Student: The target is a DUF4123 domain-containing protein from Pseudomonadota.

Target sequence: MRRFSVLDKNAQMELREKFPDLDKLVAVEDTSEYTYMAVSVFDRWLGHDDALKILSDVSEEEQRERDSKFIKFAENLVSNTEILNFTFRGRWHKALPLFRKFTSYTAKVNYLMCTPHNVDSSQFYKVVLPELEAVYFESWDDTNVFYLRNPEKATQIESWANESGLFCLTR

Starting binder sequence: GIIDYFVKELMRKFGFNSPEDVELAYKFFEEFFRENPEYRKPAKIGYRKAVRYVKRKIREEEEKNQ

Structure prediction before any mutation:
Amino acid sequence: MRRFSVLDKNAQMELREKFPDLDKLVAVEDTSEYTYMAVSVFDRWLGHDDALKILSDVSEEEQRERDSKFIKFAENLVSNTEILNFTFRGRWHKALPLFRKFTSYTAKVNYLMCTPHNVDSSQFYKVVLPELEAVYFESWDDTNVFYLRNPEKATQIESWANESGLFCLTR
Amino acid sequence: GIIDYFVKELMRKFGFNSPEDVELAYKFFEEFFRENPEYRKPAKIGYRKAVRYVKRKIREEEEKNQ
């Protein structure tokens, strides 16, 4: 059973206008269209020296605890707001985002609430949250990333993060 | 490529901005994926291991030079 179905042409056009520069976000390139906000297990931006010290000592038990915080956070997203996946089409032309909806609630849960210990081949998700006017990337470093079109929508995201034992960090 | 993505993220999130840190990050990411080809697939556990390896190796290298 497919996890995703492609949205119709009008929806694609609306979403592309609503979420510009997704190719830049994926490539970690600068864009003025978004405000950057991290959601992290850490309560501050780690400096170079702190990051080196902390990552050398993470146990499997600690990693599971960190992962569970992001699963709890993802549960709030799944339960409360629209979530769409996206990929890119067009290798030979400039790639355009292709937005897809989940075919079922189960597909959404499996995609967003999976841990490495449950599925070795699970991939980091990249989604858009149209109602929150936000782009959300899962990351490997216990620090997921939001790109906010509307910083005023961050209050709800911060509330869900804090409920889950996570911290929102801005720069 | 994928190594460029990781290095850019380290620079932005963790302040790896010196030319030496950037050079070491590229070196150790290339080393990790060369020695662990099973983790070249885009999977969470392999990418987490790659970043932790690189950060540990950079720390060890910097401690040698103190």

Tutor: All structures and effects described here come from computation, and none is an experimental measurement.

Student: What does K44V do? Binder Lys44 lies against target Pro116 and Ser122 to Phe124, forms a salt bridge with Glu138, and hydrogen-bonds to the backbones of Cys114 and Ser122.

Tutor: The variant is predicted to bind much more weakly than the start, and it cannot be placed reliably on the target. A short, uncharged valine probably cannot replace lysine's reach or its pairing with Glu138.

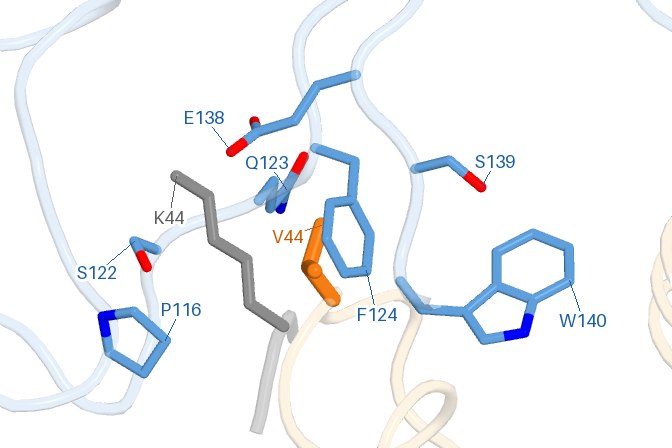
K44V is laid onto the earlier pose near target Pro116, Phe124 and Glu138, with the old side chain gray, the new one orange and target residues blue. Each close-up shows one of several predicted models, with close polar atoms joined by dashes; a bond that most other predictions lack is treated as absent in the text.

Student: Binder Arg12 rests on target Tyr36 and hydrogen-bonds to Tyr147 and, through its backbone, Arg171. What about R12V?

Tutor: Predicted binding is reduced. Valine keeps the backbone bond and touches target Val28, but loses both tyrosines, which suggests that arginine's length and polar tip are useful.

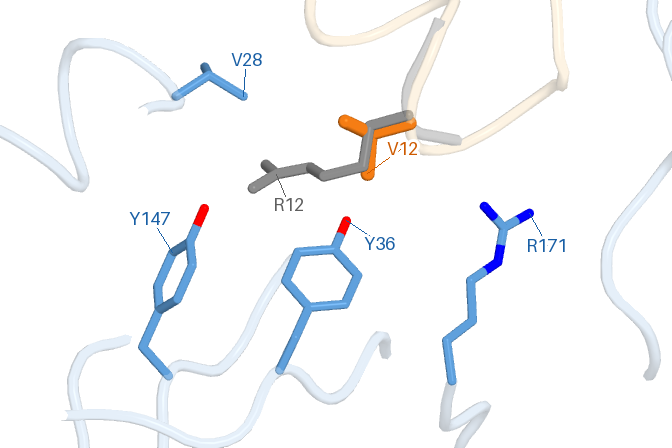
R12V is shown with target Val28, Tyr36, Tyr147 and Arg171.

Student: Binder Glu9 touches target Val28 and Trp140, close to the similarly charged Asp141. How does E9K fare?

Tutor: The modelled interaction gets far weaker, with no dependable bound arrangement. A positive charge near Asp141 looks attractive on paper, so simple charge pairing does not explain this result.

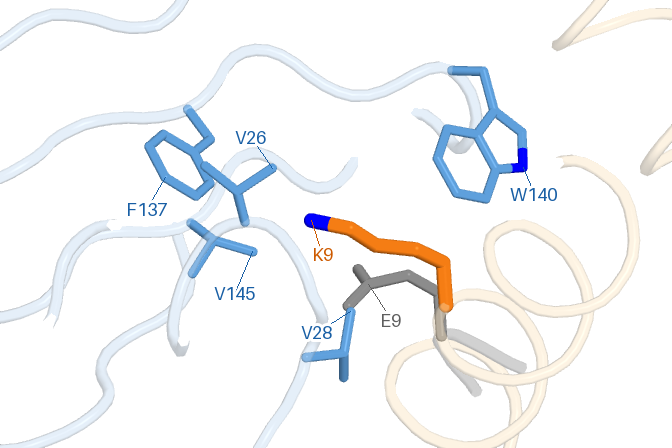
E9K is laid onto the earlier pose beside target Val26, Val28 and Trp140.

Student: And P42S? Pro42, in a binder loop, only grazes target Ser122 and Gln123.

Tutor: Predicted binding is weaker. Serine still brushes Ser122, but binder Ala43 loses contact with target Ser121. Proline's rigidity may help hold the loop in position.

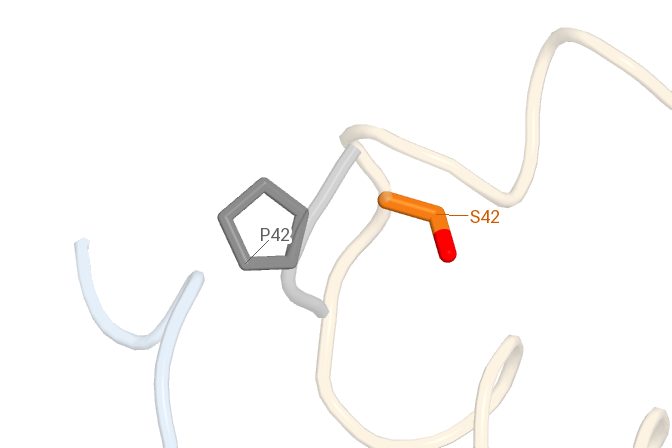
P42S is shown with the old binder laid onto the new pose.

Student: What happens with K8M and R48W together? Binder Lys8 touches target Val28 and hydrogen-bonds to the Ala27 backbone. Binder Arg48 contacts target Gln63 and Pro116 and forms a salt bridge with Asp67.

Tutor: Predicted binding is greatly reduced, and the binder's placement becomes uncertain. Both changes replace a positive, hydrogen-bonding tip with a largely nonpolar group, so either or both could be responsible.

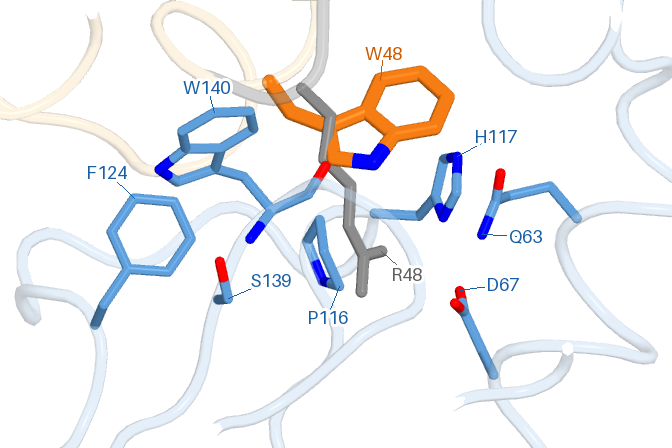
R48W is shown with target Gln63, Asp67, Pro116 and Phe124.

Student: Suppose Arg48 changes by R48Y instead, alongside I58R. Binder Ile58 sits against target Leu52.

Tutor: This pair is also predicted to bind far more weakly, with no trustworthy structure for the complex. Losing the salt bridge to target Asp67 would fit both Arg48 variants, though neither isolates it. A charge beside Leu52 could also be costly.

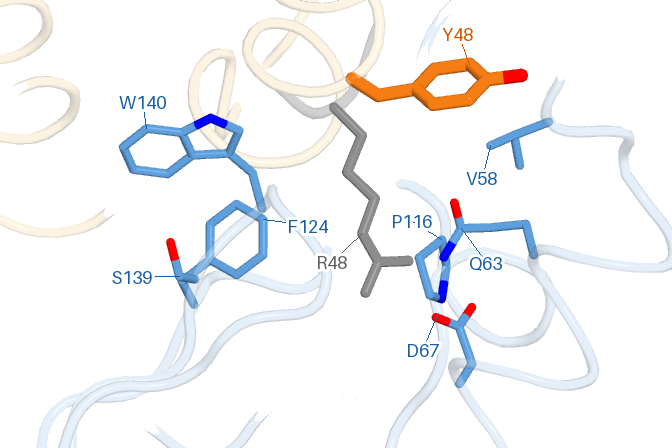
R48Y is laid onto the earlier pose near target Gln63, Asp67 and Pro116.

Student: Binder Phe14 nestles against target Leu46, Ala51 and Asp141, and its backbone hydrogen-bonds to that of His48. What does F14Y do?

Tutor: Predicted binding is improved, and this variant replaces the start as the current lead. Tyrosine keeps those contacts, reaches target Leu55 and Trp140, and hydrogen-bonds to Asp141, although binder Lys44 loses its bond to target Cys114. The hydroxyl seems to suit a hydrophobic pocket with an acidic edge.

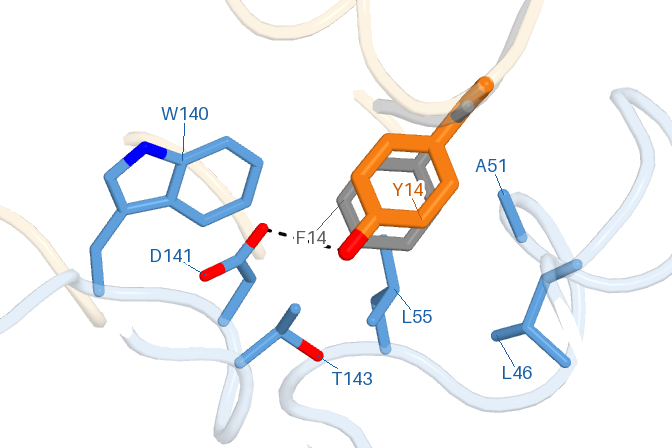
F14Y is shown among target Leu46, Ala51, Leu55, Trp140 and Asp141.

Student: In the current lead, binder Tyr5 touches target Val28 and Trp140. How does Y5R compare?

Tutor: It is predicted to bind more weakly. Arginine keeps Val28 but loses Trp140. Salt bridges appear from binder Arg12 to target Asp30 and from binder Arg59 to target Asp57, yet they apparently do not make up for the aromatic contact.

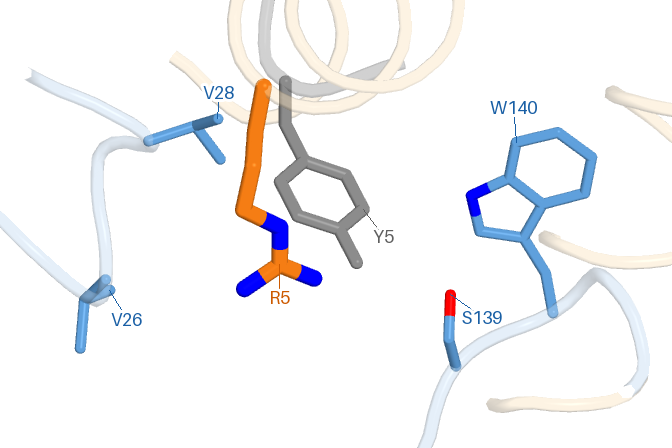
Y5R is shown with target Val26, Val28, Ser139 and Trp140.

Student: What about F16M? Phe16, in a binder loop, leans on target His48 and Leu52.

Tutor: The modelled interaction gets much weaker. Methionine touches only His48, and among other shifts binder Tyr14 loses its backbone bond to that histidine. A broad, rigid ring probably spans this patch better than a flexible chain.

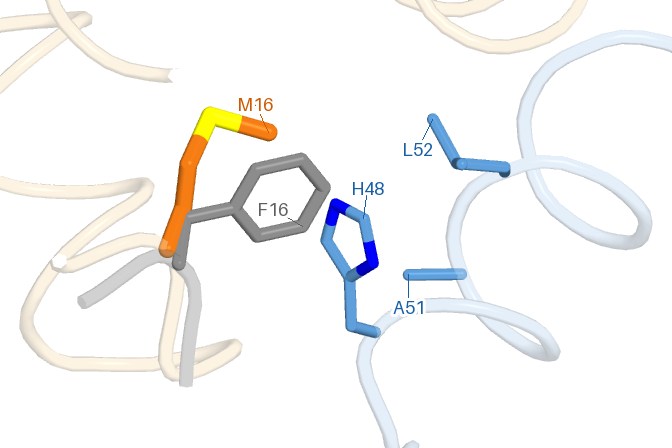
F16M is shown beside target His48, Ala51 and Leu52.

Student: Binder Asp21 also touches target His48 and hydrogen-bonds to it. What follows from D21E?

Tutor: Predicted binding is reduced, although glutamate keeps both interactions. Some contacts form elsewhere, but binder Tyr14 loses its backbone bond to His48, and binder Tyr5 leaves target Trp140. The extra length may nudge the binder out of position.

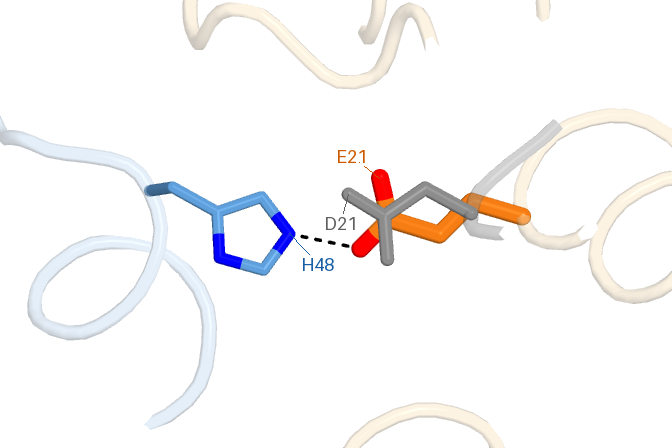
D21E is shown with target His48.

Student: Binder Glu9 now hydrogen-bonds to target Ser139 and touches Trp140, still near Asp141. How does E9L turn out?

Tutor: Predicted binding is far weaker, and no reliable binding mode emerges. Both leucine and lysine remove the like-charge pairing and both fare badly, so glutamate's ability to accept hydrogen bonds may outweigh that repulsion.

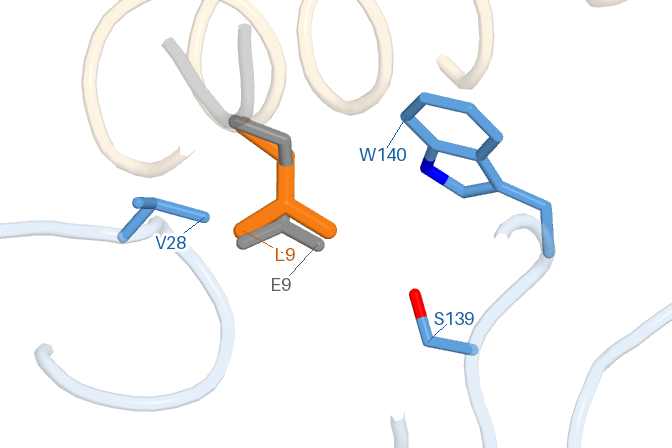
E9L is shown with target Val28, Ser139 and Trp140.

Student: What if Y5R is combined with Y47E? Binder Tyr5 contacts target Val28 and Trp140, while binder Tyr47 rests on target Phe124.

Tutor: The pair is predicted to bind more tightly, so both changes join F14Y in the current lead. Arg5 touches target Ala27 and Val28, Glu47 keeps Phe124, and binder Arg12 pairs with target Asp30. Binder Glu9 is also no longer close to target Asp141. Since Y5R alone is unfavorable, Y47E appears to supply the gain, at least alongside Arg5, though its own contact does not show why.

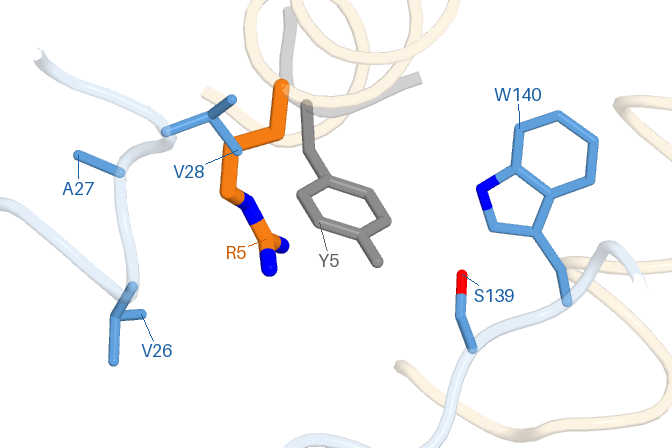
Y5R is shown with target Ala27, Val28 and Trp140.

Student: Binder Arg52 lies against target Ser56 and hydrogen-bonds to its backbone. What does R52K do?

Tutor: Predicted binding is essentially unchanged, and the current lead keeps arginine. Lysine only skims Ser56, so that hydrogen bond seems dispensable when a long, positive side chain remains.

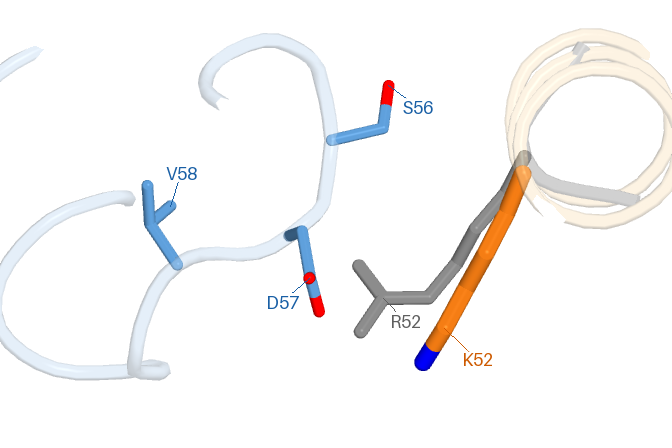
R52K is shown beside target Ser56, Asp57 and Val58.

Student: And K13Q? Binder Lys13 contacts target Trp45, forms a salt bridge with Asp141, and hydrogen-bonds to Ser139 and the Thr143 backbone. Its own backbone bonds to target Arg171.

Tutor: The modelled interaction gets much weaker. Glutamine retains only the bond to Arg171, and binder Lys55 pairs with Asp141 instead. This oxygen-rich site probably needs lysine's positive tip, which a shorter, neutral amide cannot imitate.

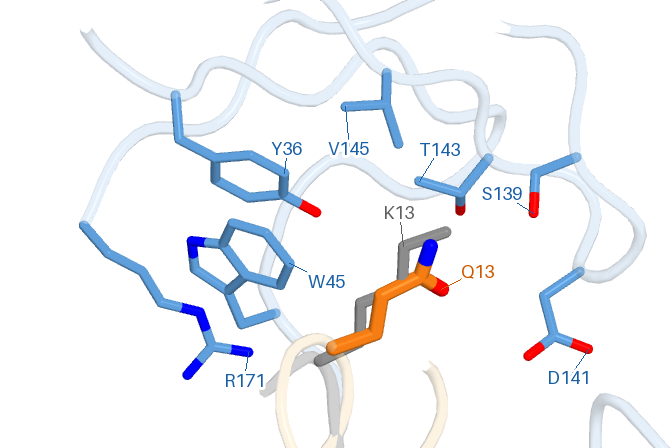
K13Q is shown with target Trp45, Ser139, Asp141 and Thr143.

Student: How does K13F fare at that same site?

Tutor: Here too predicted binding is greatly reduced. The ring meets target Tyr36 and the backbone bond survives, but lysine's side-chain interactions are gone, and binder Arg12 loses its bond to target Tyr147. Hydrophobic bulk appears to be no substitute for the charge either.

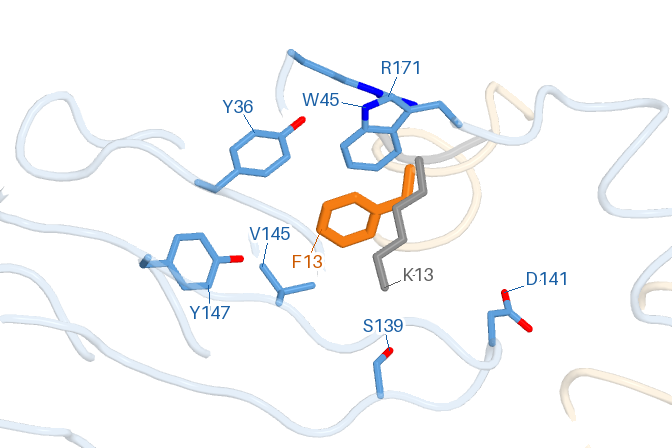
K13F is shown with target Tyr36, Trp45, Asp141 and Tyr147.

Student: Consider K8V with E47V. Binder Lys8 currently touches target Val28, and binder Glu47 touches target Phe124.

Tutor: That variant is predicted to bind far more weakly. Each valine keeps the respective contact, while others rearrange, and binder Arg12 again loses target Tyr147. Valine's poor fit in helices or the lost charges could matter, but the effects of the changes cannot be separated.

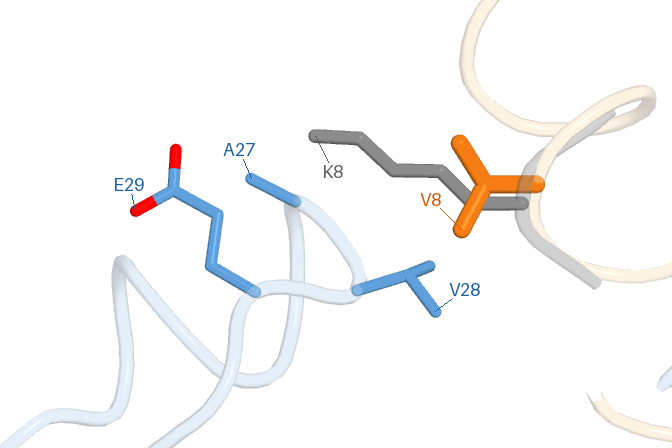
K8V is shown beside target Ala27, Val28 and Glu29.

Student: Binder Lys55 lies along target Leu52, Leu55 and Ser56. What about K55L?

Tutor: The modelled interaction gets stronger, and K55L is carried into the current lead. Leucine touches the same residues, probably matching the target's leucines better than a charged side chain does. Nearby, binder Arg59 gains contact with target Leu52, and binder Arg48 and Arg52 engage target Gln63.

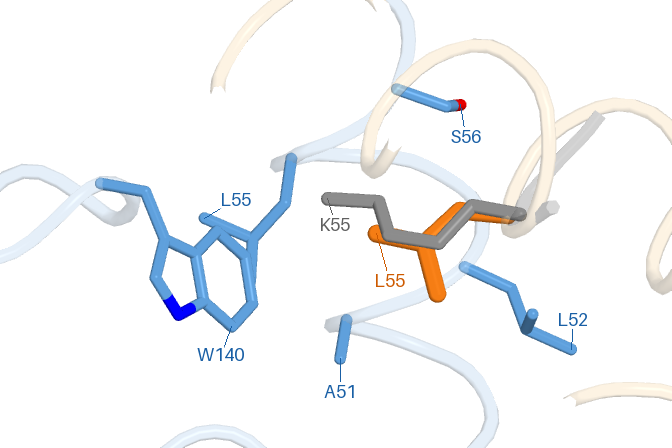
Binder change K55L is shown with target Leu52, Leu55, Ser56 and Trp140.

Student: What does A43S do in the binder loop, where Ala43 touches target Ser121?

Tutor: Predicted binding is about the same, so alanine stays. Serine makes only glancing contact with target Ser122 and Gln123, suggesting that the Ser121 contact contributes little by itself.

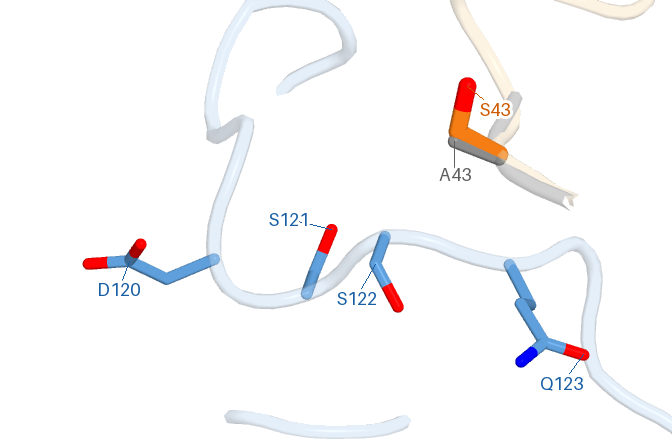
A43S is shown near target Ser121, Ser122 and Gln123.

Student: Binder Arg52 now touches target Ser56 and Val58 and hydrogen-bonds to Gln63. How does R52L compare?

Tutor: Predicted binding is weaker. Leucine turns to target Leu52 and Leu55, and contacts shift elsewhere, with binder Phe6 leaving target Trp140. Given that lysine is tolerated in the preceding lead, this position seems to prefer length and positive charge.

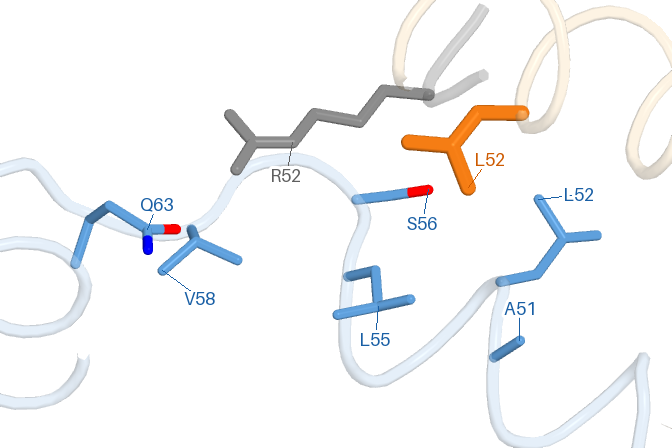
Binder change R52L is shown with target Leu52, Leu55, Ser56 and Gln63.

Student: Which design ranks best overall?

Tutor: The one carrying Y5R, F14Y, Y47E and K55L. It is predicted to bind much more tightly than the start, and its interface is modelled with confidence.

Its sequence is: GIIDRFVKELMRKYGFNSPEDVELAYKFFEEFFRENPEYRKPAKIGERKAVRYVLRKIREEEEKNQ

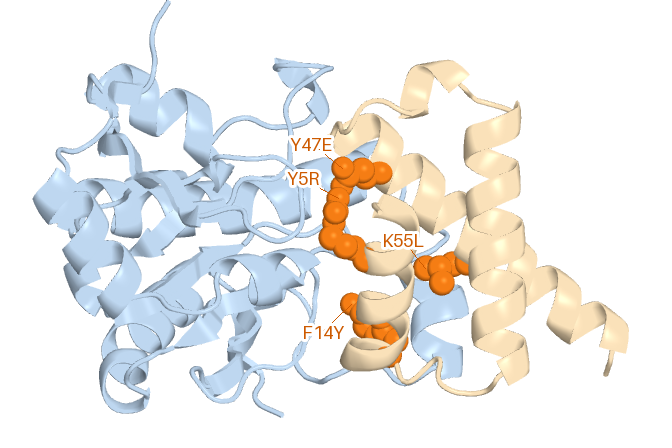
The whole complex is shown with the target pale blue, the binder pale orange and the side chains that differ from the start as orange spheres.

Student: So what does this target want from a binder?

Tutor: The predictions favor long, positive side chains that reach its acidic groups. Binder Lys13 at target Asp141 and binder Lys44 at target Glu138 are the clearest cases, followed by binder Arg12 near target Asp30 and Tyr147. Binder Arg48 at target Asp67 probably belongs with them, though that rests on paired changes.

On the patch around target Leu46, Leu52 and Leu55, they favor rings and nonpolar side chains: binder Phe16, Leu55 and Tyr14, whose hydroxyl also reaches target Asp141. Elsewhere on the binder they favor Glu9, the short Asp21, Pro42 in the loop, arginine or lysine at position 52, and Glu47 together with Arg5. Position 43 accepts alanine or serine.

They argue against removing the anchoring charges, giving up the ring at position 16, or replacing binder Glu9 merely because a like charge lies nearby.